# Side-chain replacements in a minibinder against a DUF3806 protein

The target is a DUF3806 domain-containing protein from the Bacillaceae, and the sequence used here may represent a single domain of it.

Target sequence: MQENWVVYQDDLKVRELKRDEMDEIKQLSELCKGKLNLTDSDDDLKSLDTIKLALGNYRDNEIKDDEVVEIAFEIGSLYGTIIEKEYGWKWMHVEKNDNKGYCVVSEDNKFCCPVHNYIYTILTDIDKSNNVKLLFNMLEVIHKEKANGLYNFIS

The site centres on a helical stretch of the target, where L134, M138, V141 and I142 offer a nonpolar surface alongside the polar N137, E140 and E145. Target loops around S129 and I154 border it.

The binder is a minibinder of 63 residues, folded into three helices.

Starting sequence: NVFDILNEGLKQVYKIPESEQKSKIDELISIAKKRLKKDGLSEEEIAFLKFAIKTLEKAEEAV

The predicted pose of the binder on its target:
Amino acid sequence: MQENWVVYQDDLKVRELKRDEMDEIKQLSELCKGKLNLTDSDDDLKSLDTIKLALGNYRDNEIKDDEVVEIAFEIGSLYGTIIEKEYGWKWMHVEKNDNKGYCVVSEDNKFCCPVHNYIYTILTDIDKSNNVKLLFNMLEVIHKEKANGLYNFIS
Amino acid sequence: NVFDILNEGLKQVYKIPESEQKSKIDELISIAKKRLKKDGLSEEEIAFLKFAIKTLEKAEEAV
């Protein structure tokens, strides 16, 4: 058992992912790349554009509820892996208030992105942009921002 | 936080036709730059406007 929870206050605790959780994230990311016909040679811009188009298509075709959750885990794992690669953010399990789940977290712990829920929201809320490059590009500026407290959610 | 404020404002940009989004972001950047030239801004207001401009420029690269 490799759980090392850090408890900040009543409503905030975090831990790094366990080996089996990291293995699952990697498997889901690779599955998503296969389904989207992406390879290791495709750059991040192409990968993000492909995700944008896939999300638009899924949203337009009214997929079943259990498929929505499955797709959110697949695409969210790929998206979070891209963030980890490009910005050096890290995977953690974050429990803050009523929210629990995997996030990619900035190196200084000030910001976290619940990438699976972010993709789920795109799939279920037409007012949320499917252009995942918007958030991705904004992360470059956000990690330099002063913030009150730690693990501020962005999505 | 300031990210939430900007993201809420960007929701209106998302709702217009994609071909117009870059021009709308350019307009928002111009407004923010014009406000930076005014006298009497606090350090916090200046920091917000500079952050907003940088963030909008990055959002513009995405559209």
């Amino acid at each position: 058992m490799q759980e090392n929870w850090v408890v900040y206050q009543d409503d905030l605790k975090v831990r790094e992912l366990k080996r089996d959780e990291m293995d699952e994230i990697k498997q889901l990311s690779e599955l998503c790349k296969g389904k989207l016909n992406l390879t290791d040679s495709d750059d991040d811009l192409k990968s993000l554009d492909t995700i944008k188009l896939a999300l638009g298509n899924y949203r337009d075709n009214e997929i079943k509820d259990d498929e929505v959750v499955e797709i959110a885990f697949e695409i969210g794992s790929l998206y979070g892996t891209i963030i980890e690669k490009e910005y050096g953010w890290k995977w953690m399990h974050v429990e803050k208030n009523d929210n629990k789940g995997y996030c990619v977290v900035s190196e200084d712990n000030k910001f976290c992105c619940p990438v699976h829920n972010y993709i789920y929201t795109i799939l279920t809320d037409i007012d949320k942009s499917n252009n995942v490059k918007l958030l991705f590009n904004m992360l470059e500026v956000i990690h330099k921002e002063k913030a009150n407290g730690l693990y501020n959610f962005i999505s | 936080n300031v990210f939430d404020i900007l993201n809420e404002g960007l929701k209106q940009v998302y709702k217009i036709p994609e071909s117009e989004q870059k021009s709308k972001i350019d307009e928002l950047i111009s407004i923010a730059k014009k406000r930076l030239k005014k006298d009497g801004l606090s350090e916090e207001e200046i920091a917000f406007l500079k952050f907003a401009i940088k963030t909008l420029e990055k959002a513009e690269e995405a559209v």

All structures and binding outcomes described here are computational predictions, and none comes from an experiment. Each candidate is made from, and compared with, the best design so far, called the reference. The starting design is the first reference.

## Y14N/K58N

Binder Y14, in a loop, rests against target S129 and L134. Binder K58, on helix 3, lies along target N137, E140 and V141, with a salt bridge to E140 and a backbone hydrogen bond to N137. With asparagine at both positions, the interface is predicted to become weaker, and the reference stands.

No reliable pose emerges. Asparagine is short and neutral, so it plausibly gives up both aromatic packing and charge pairing, but the two effects cannot be separated.

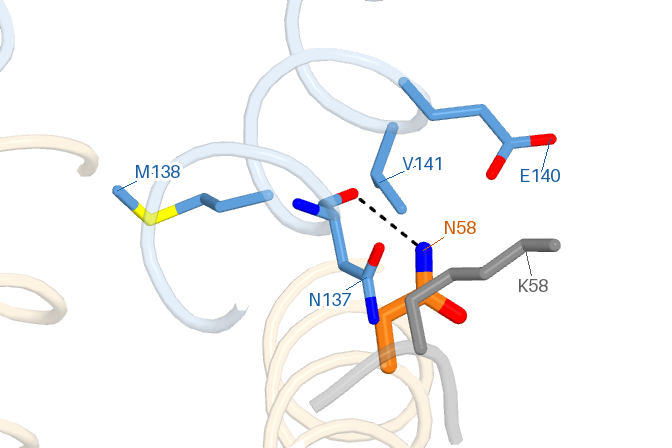
K58N is shown near target N137, M138, E140 and V141, with the old side chain gray, the new one orange and target residues blue. These views use one predicted model apiece and draw its polar contacts as dashes; some don't hold up in repeat predictions, and the text doesn't count them.

## V2Q

Binder V2, at the start of helix 1, has no consistent contact with the target. V2Q is flagged by the prediction as probably tighter than the reference, and it is carried forward.

The glutamine only grazes target E145. A polar side chain may suit this peripheral position, although so light a contact does not explain the gain.

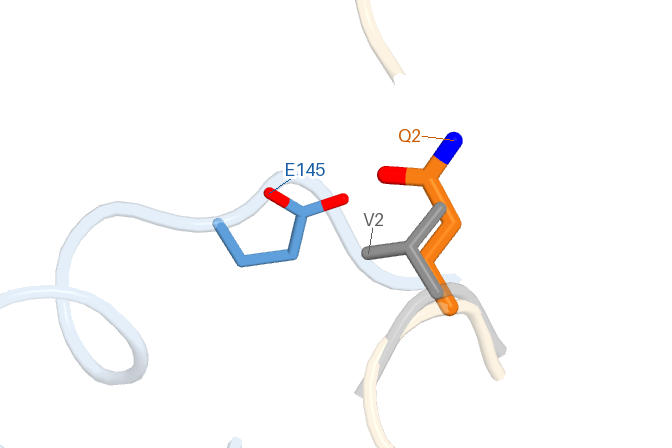
V2Q is shown with target E145.

## E18L

Binder E18, on helix 2, forms a salt bridge with target K52. The E18L variant is predicted to bind far less avidly than the reference and is set aside.

Its placement on the target is uncertain. Leucine cannot pair with a lysine's charge, which suggests that the salt bridge helps to anchor the binder.

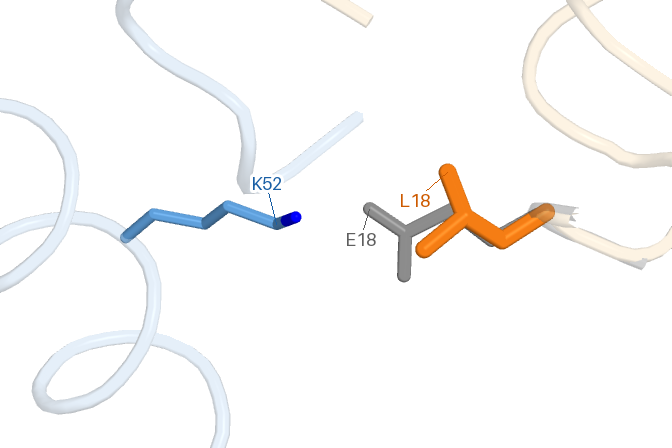
E18L is laid onto the earlier design's pose, beside target K52.

## F51Y

Binder F51, on helix 3, presses against target V141, I142 and E145. If F51Y is introduced, the computed verdict for binding is severe impairment, so phenylalanine stays.

The variant has no well-defined pose. Tyrosine adds only a hydroxyl, but that group needs room and a hydrogen-bond partner, and this largely nonpolar patch may not accommodate it.

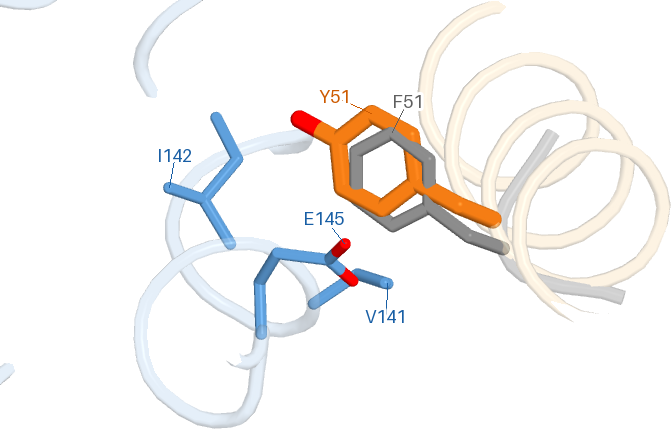
F51Y is laid onto the earlier design's pose, with target V141, I142 and E145.

## A59F

Binder A59, on helix 3, sits against target M138. In the prediction, variant A59F behaves as a compromised binder, and it is not kept.

The phenylalanine reaches target N137 as well as M138, but the pose shifts. Binder F3 leaves target L135, M138 and I142 for K144, while binder N7 meets target I142 and binder K11 pairs with target E145. The ring probably needs more room than the original fit allows.

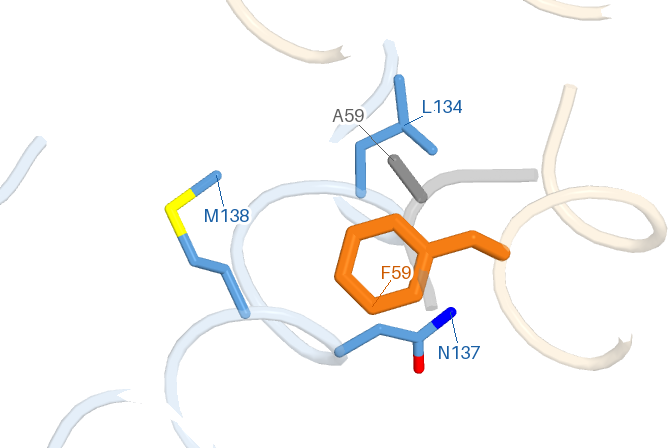
A59F is shown with target L134, N137 and M138.

## E61H

Binder E61, on helix 3, only brushes target N137. Under E61H, the interface is expected to become much weaker, and the reference is unchanged.

No dependable arrangement of the complex is found. The negative charge may matter to the binder's own helix or to longer-range attraction, but the direct contacts do not account for the loss.

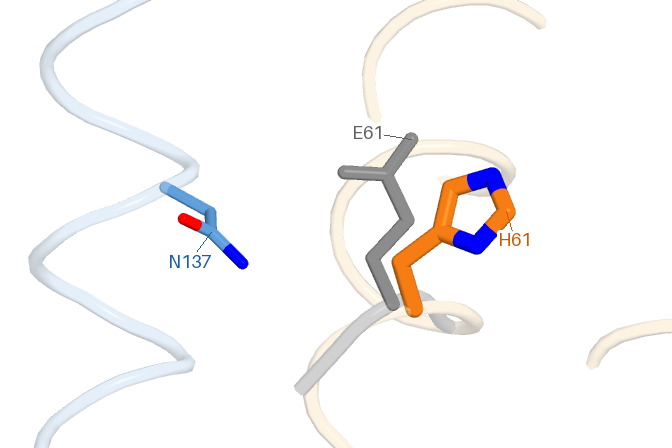
E61H is shown with target N137.

## E61N/A62E

Next to the lightly engaged E61, binder A62 nestles against target K133 and L134 and makes backbone hydrogen bonds to N131 and K133. E61N/A62E is flagged as probably far looser than the reference in the prediction, and it is dropped.

The new contacts cannot be assigned. Glutamate may crowd the close approach at position 62, though removing the charge at 61 could also be responsible.

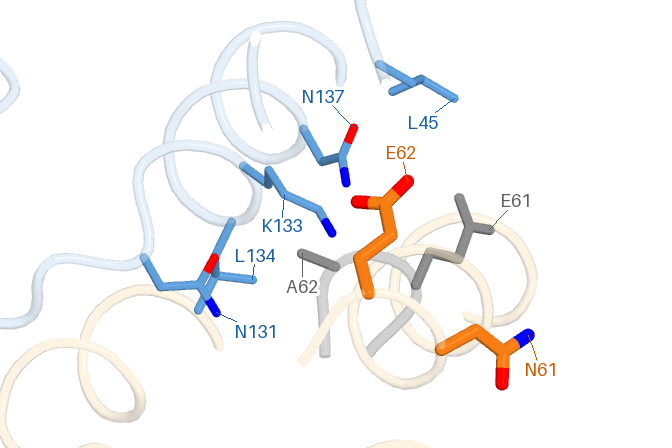
E61N and A62E are shown with target N131, K133, L134 and N137.

## L10P/Y14P

In the reference, binder L10 on helix 1 lightly touches target M138, and binder Y14 lies against target S129 and L134. The L10P/Y14P variant is expected to bind much less avidly and is discarded.

It settles into no clear pose. Proline lacks a backbone amide hydrogen and restricts the chain, so it may disrupt helix 1, reshape the following loop, or both.

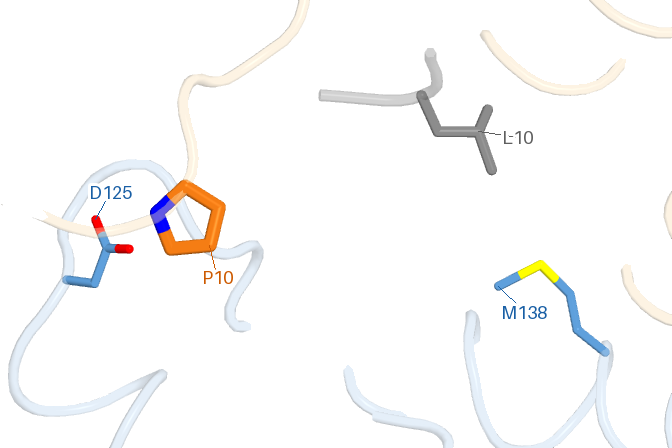
L10P is laid onto the earlier design's pose, with target D125 and M138.

## N1S/K58Y

Binder N1 skims target N152 and F153, while binder K58 holds target N137 and pairs with E140. If N1S/K58Y is introduced, the predicted result is a large impairment of binding, and neither replacement is kept.

The binder cannot be placed with confidence. Loss of the salt bridge would fit both this candidate and the one containing K58N, although neither changes position 58 alone.

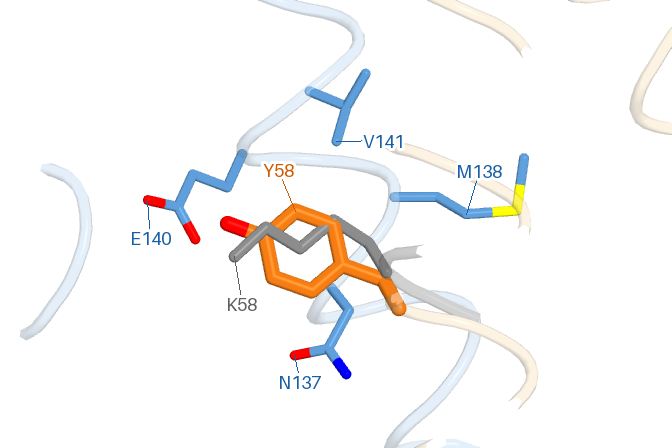
K58Y is shown with target N137, M138, E140 and V141.

## F51H

Histidine replaces binder F51, whose ring covers target V141, I142 and E145. Variant F51H is modelled as a severely compromised binder, so the reference stands.

No trustworthy pose results. Taken with F51Y, this suggests that an aromatic ring is not enough and that its nonpolar character matters.

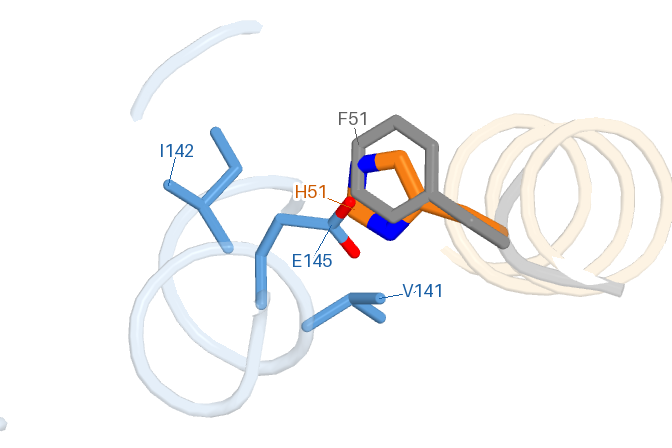
F51H is laid onto the earlier design's pose, with target V141, I142 and E145.

## A62D

Binder A62, close against target N131, K133 and L134, is now replaced on its own. Under A62D, the interface is predicted to become much weaker, and alanine is retained.

The bound geometry is unresolved. Here an acidic residue at 62 is enough to cause the loss, which agrees with the candidate containing A62E. The position probably has little room for bulk or charge, even with a target lysine nearby.

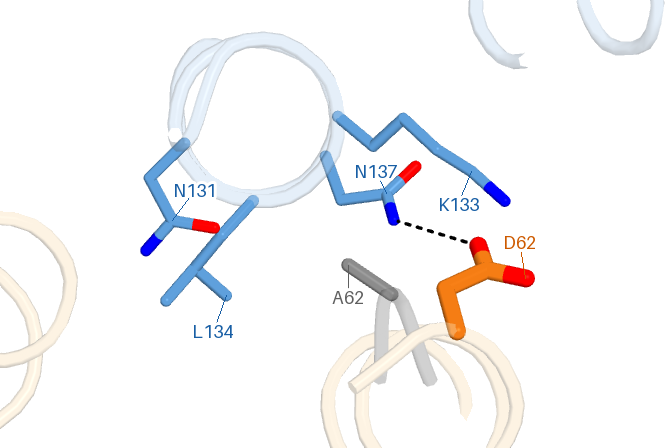
A62D is shown with target N131, K133, L134 and N137.

## F51D

Aspartate takes the place of binder F51, removing the ring that meets target V141, I142 and E145. The prediction flags F51D as probably looser than the reference, and it is not adopted.

In a shifted pose, D51 forms a salt bridge with target K144. Binder L10, K11 and V13 gain contacts with target V141, E145 and M138 respectively, while binder F3 loses target L135, M138 and I142. The new interactions may partly offset the missing nonpolar ring, which could explain a milder loss than with tyrosine or histidine.

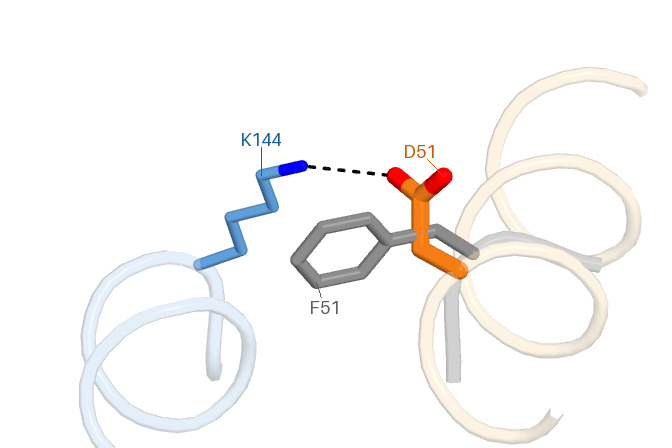
F51D is shown with target K144, the old binder laid onto the new pose.

## N7Y/T55K

Binder N7, on helix 1, makes glancing contact with target K128 and S155, and binder T55, on helix 3, rests on target M138. The N7Y/T55K variant is predicted to bind less avidly than the reference and is left behind.

Y7 meets target E145, while K55 lies along target E140 and V141 and forms a salt bridge with E140. The pose shifts, and binder F3 again loses its hold on target L135, M138 and I142. The added charge pair apparently does not compensate for the rearrangement, which either replacement could cause.

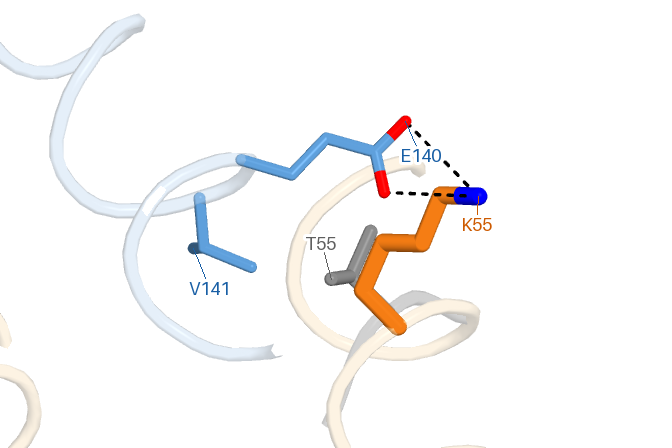
T55K is shown with target E140 and V141, the old binder laid onto the new pose.

## K54L/A59T

On binder helix 3, K54 leans on target V141 and A59 on target M138. If K54L/A59T is introduced, binding is expected to be strongly impaired, so the reference is kept.

There is no firm pose to inspect. Branched threonine may crowd position 59, as phenylalanine appears to, but the loss of the charge at 54 may matter as well.

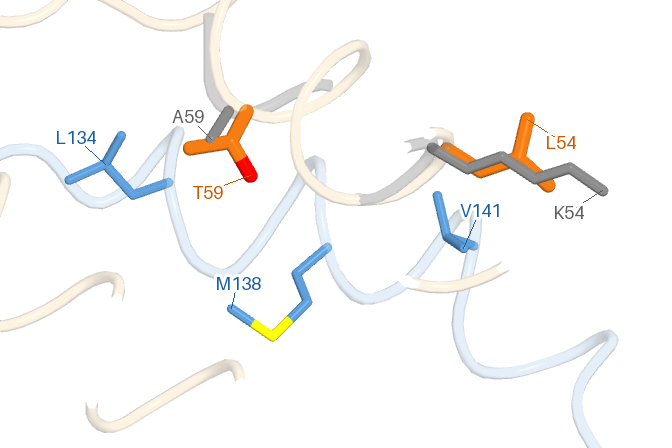
K54L and A59T are shown with target L134, M138 and V141.

## L10M/K11N

On binder helix 1, L10 just reaches target M138, and K11 has no lasting target contact. Variant L10M/K11N behaves in the prediction as a greatly improved binder. It becomes the reference, with V2Q retained.

M10 now packs against target M138, while N11 still has no regular partner. Binder Y14 gains contact with target K128 and a backbone-to-backbone hydrogen bond with S129, and binder F3 trades target L135 and M138 for F111. Flexible, unbranched methionine may fit the surface better than leucine, though an indirect contribution from K11N cannot be excluded.

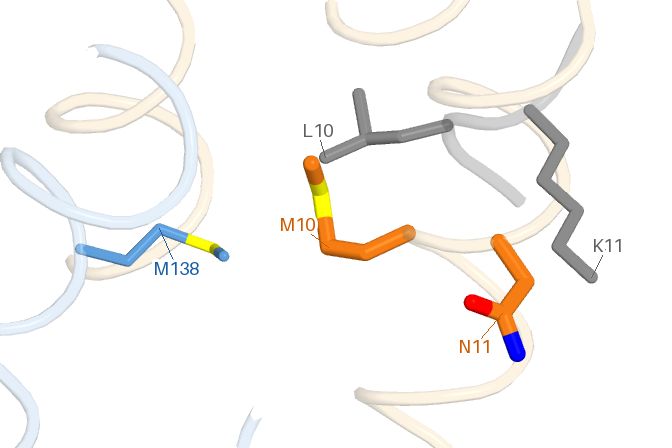
L10M and K11N are shown with target M138.

## K15L/T55V

Binder K15, in the loop after helix 1, pairs with target D125 and touches D127. Binder T55 now contacts target M138 and I142. Under K15L/T55V, the interface is predicted to become much stronger, and both replacements join the reference.

The pose shifts. L15 lies against target Y118 and K128, and its backbone hydrogen-bonds to that of S129, while V55 covers target M138 and V141. Binder Y14 gives up its contact with target K128 and its bond to S129, moving onto Y118 and L135. Binder V13 gains target M138, and binder F3 leaves target F111.

Valine resembles threonine in shape but has a methyl in place of the hydroxyl. Both replacements plausibly help to bury nonpolar surface, but their separate shares are unknown.

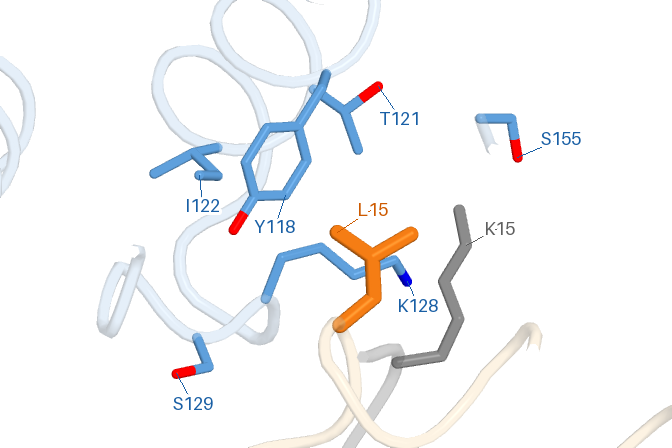
K15L is shown with target Y118, T121, I122, K128 and S129, the old binder laid onto the new pose.

## Y14M/F48H

Binder Y14 now sits among target Y118, L135, M138 and I154, whereas binder F48, on helix 3, has no persistent target contact. Y14M/F48H is flagged by the prediction as probably much looser than the reference, and it is not kept.

M14 touches target K128 and S129 instead, and H48 remains unengaged. Withdrawal of the ring from its nonpolar surroundings is a likely cause, although F48H might also disturb the binder's own fold.

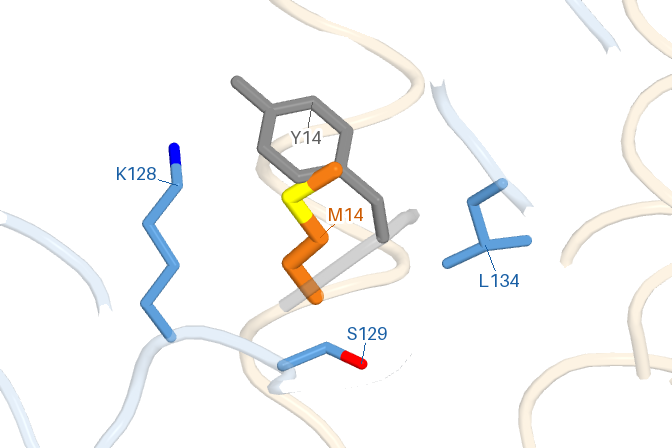
Y14M is shown with target K128, S129 and L134, the old binder laid onto the new pose.

## The resulting design

The best design overall carries V2Q/L10M/K11N/K15L/T55V. It is predicted to bind far better than the starting design, and its interface is modelled with confidence.

Final sequence: NQFDILNEGMNQVYLIPESEQKSKIDELISIAKKRLKKDGLSEEEIAFLKFAIKVLEKAEEAV

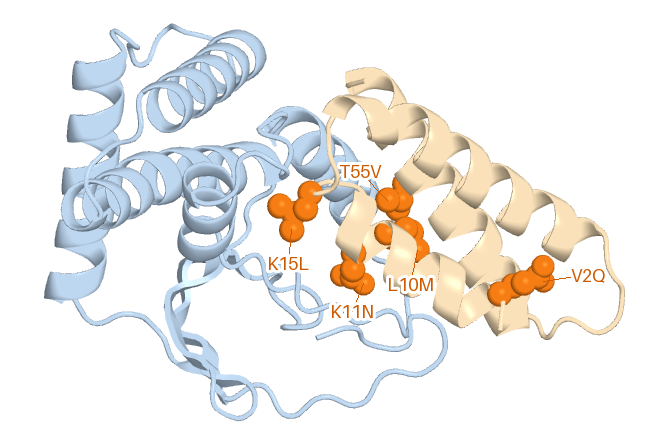
The final complex is shown with the target pale blue, the binder pale orange and the side chains that differ from the start as orange spheres.

## What the target asks of a binder

The predictions favor a closely fitted nonpolar cover for target M138, supplied by binder M10, V13, Y14, V55 and A59. Beside it, they favor phenylalanine at binder position 51, over target V141 and I142. In the binder's loop, the preferred combination is aromatic Y14 and aliphatic L15, both against target Y118, with a backbone hydrogen bond from L15 to target S129. Positions 59 and 62 do best as alanine. The preferences at 10, 14, 15 and 55 rest on paired replacements and are less certain individually.

Around this centre, the favored design keeps complementary charges: binder E18, K54 and K58 pair with target K52, E145 and E140 respectively, although only E18 is tested alone. Binder Q21 adds a hydrogen bond to target S129. Glutamine at binder position 2 and glutamate at 61 are also preferred, for reasons the contacts leave open.

The predictions disfavor polar replacements at binder position 51, added bulk at 59, acidic side chains at 62, and the pair of prolines at 10 and 14. They also caution against judging a replacement by a new salt bridge alone, since several candidates gain one while their nonpolar packing rearranges and their predicted binding weakens.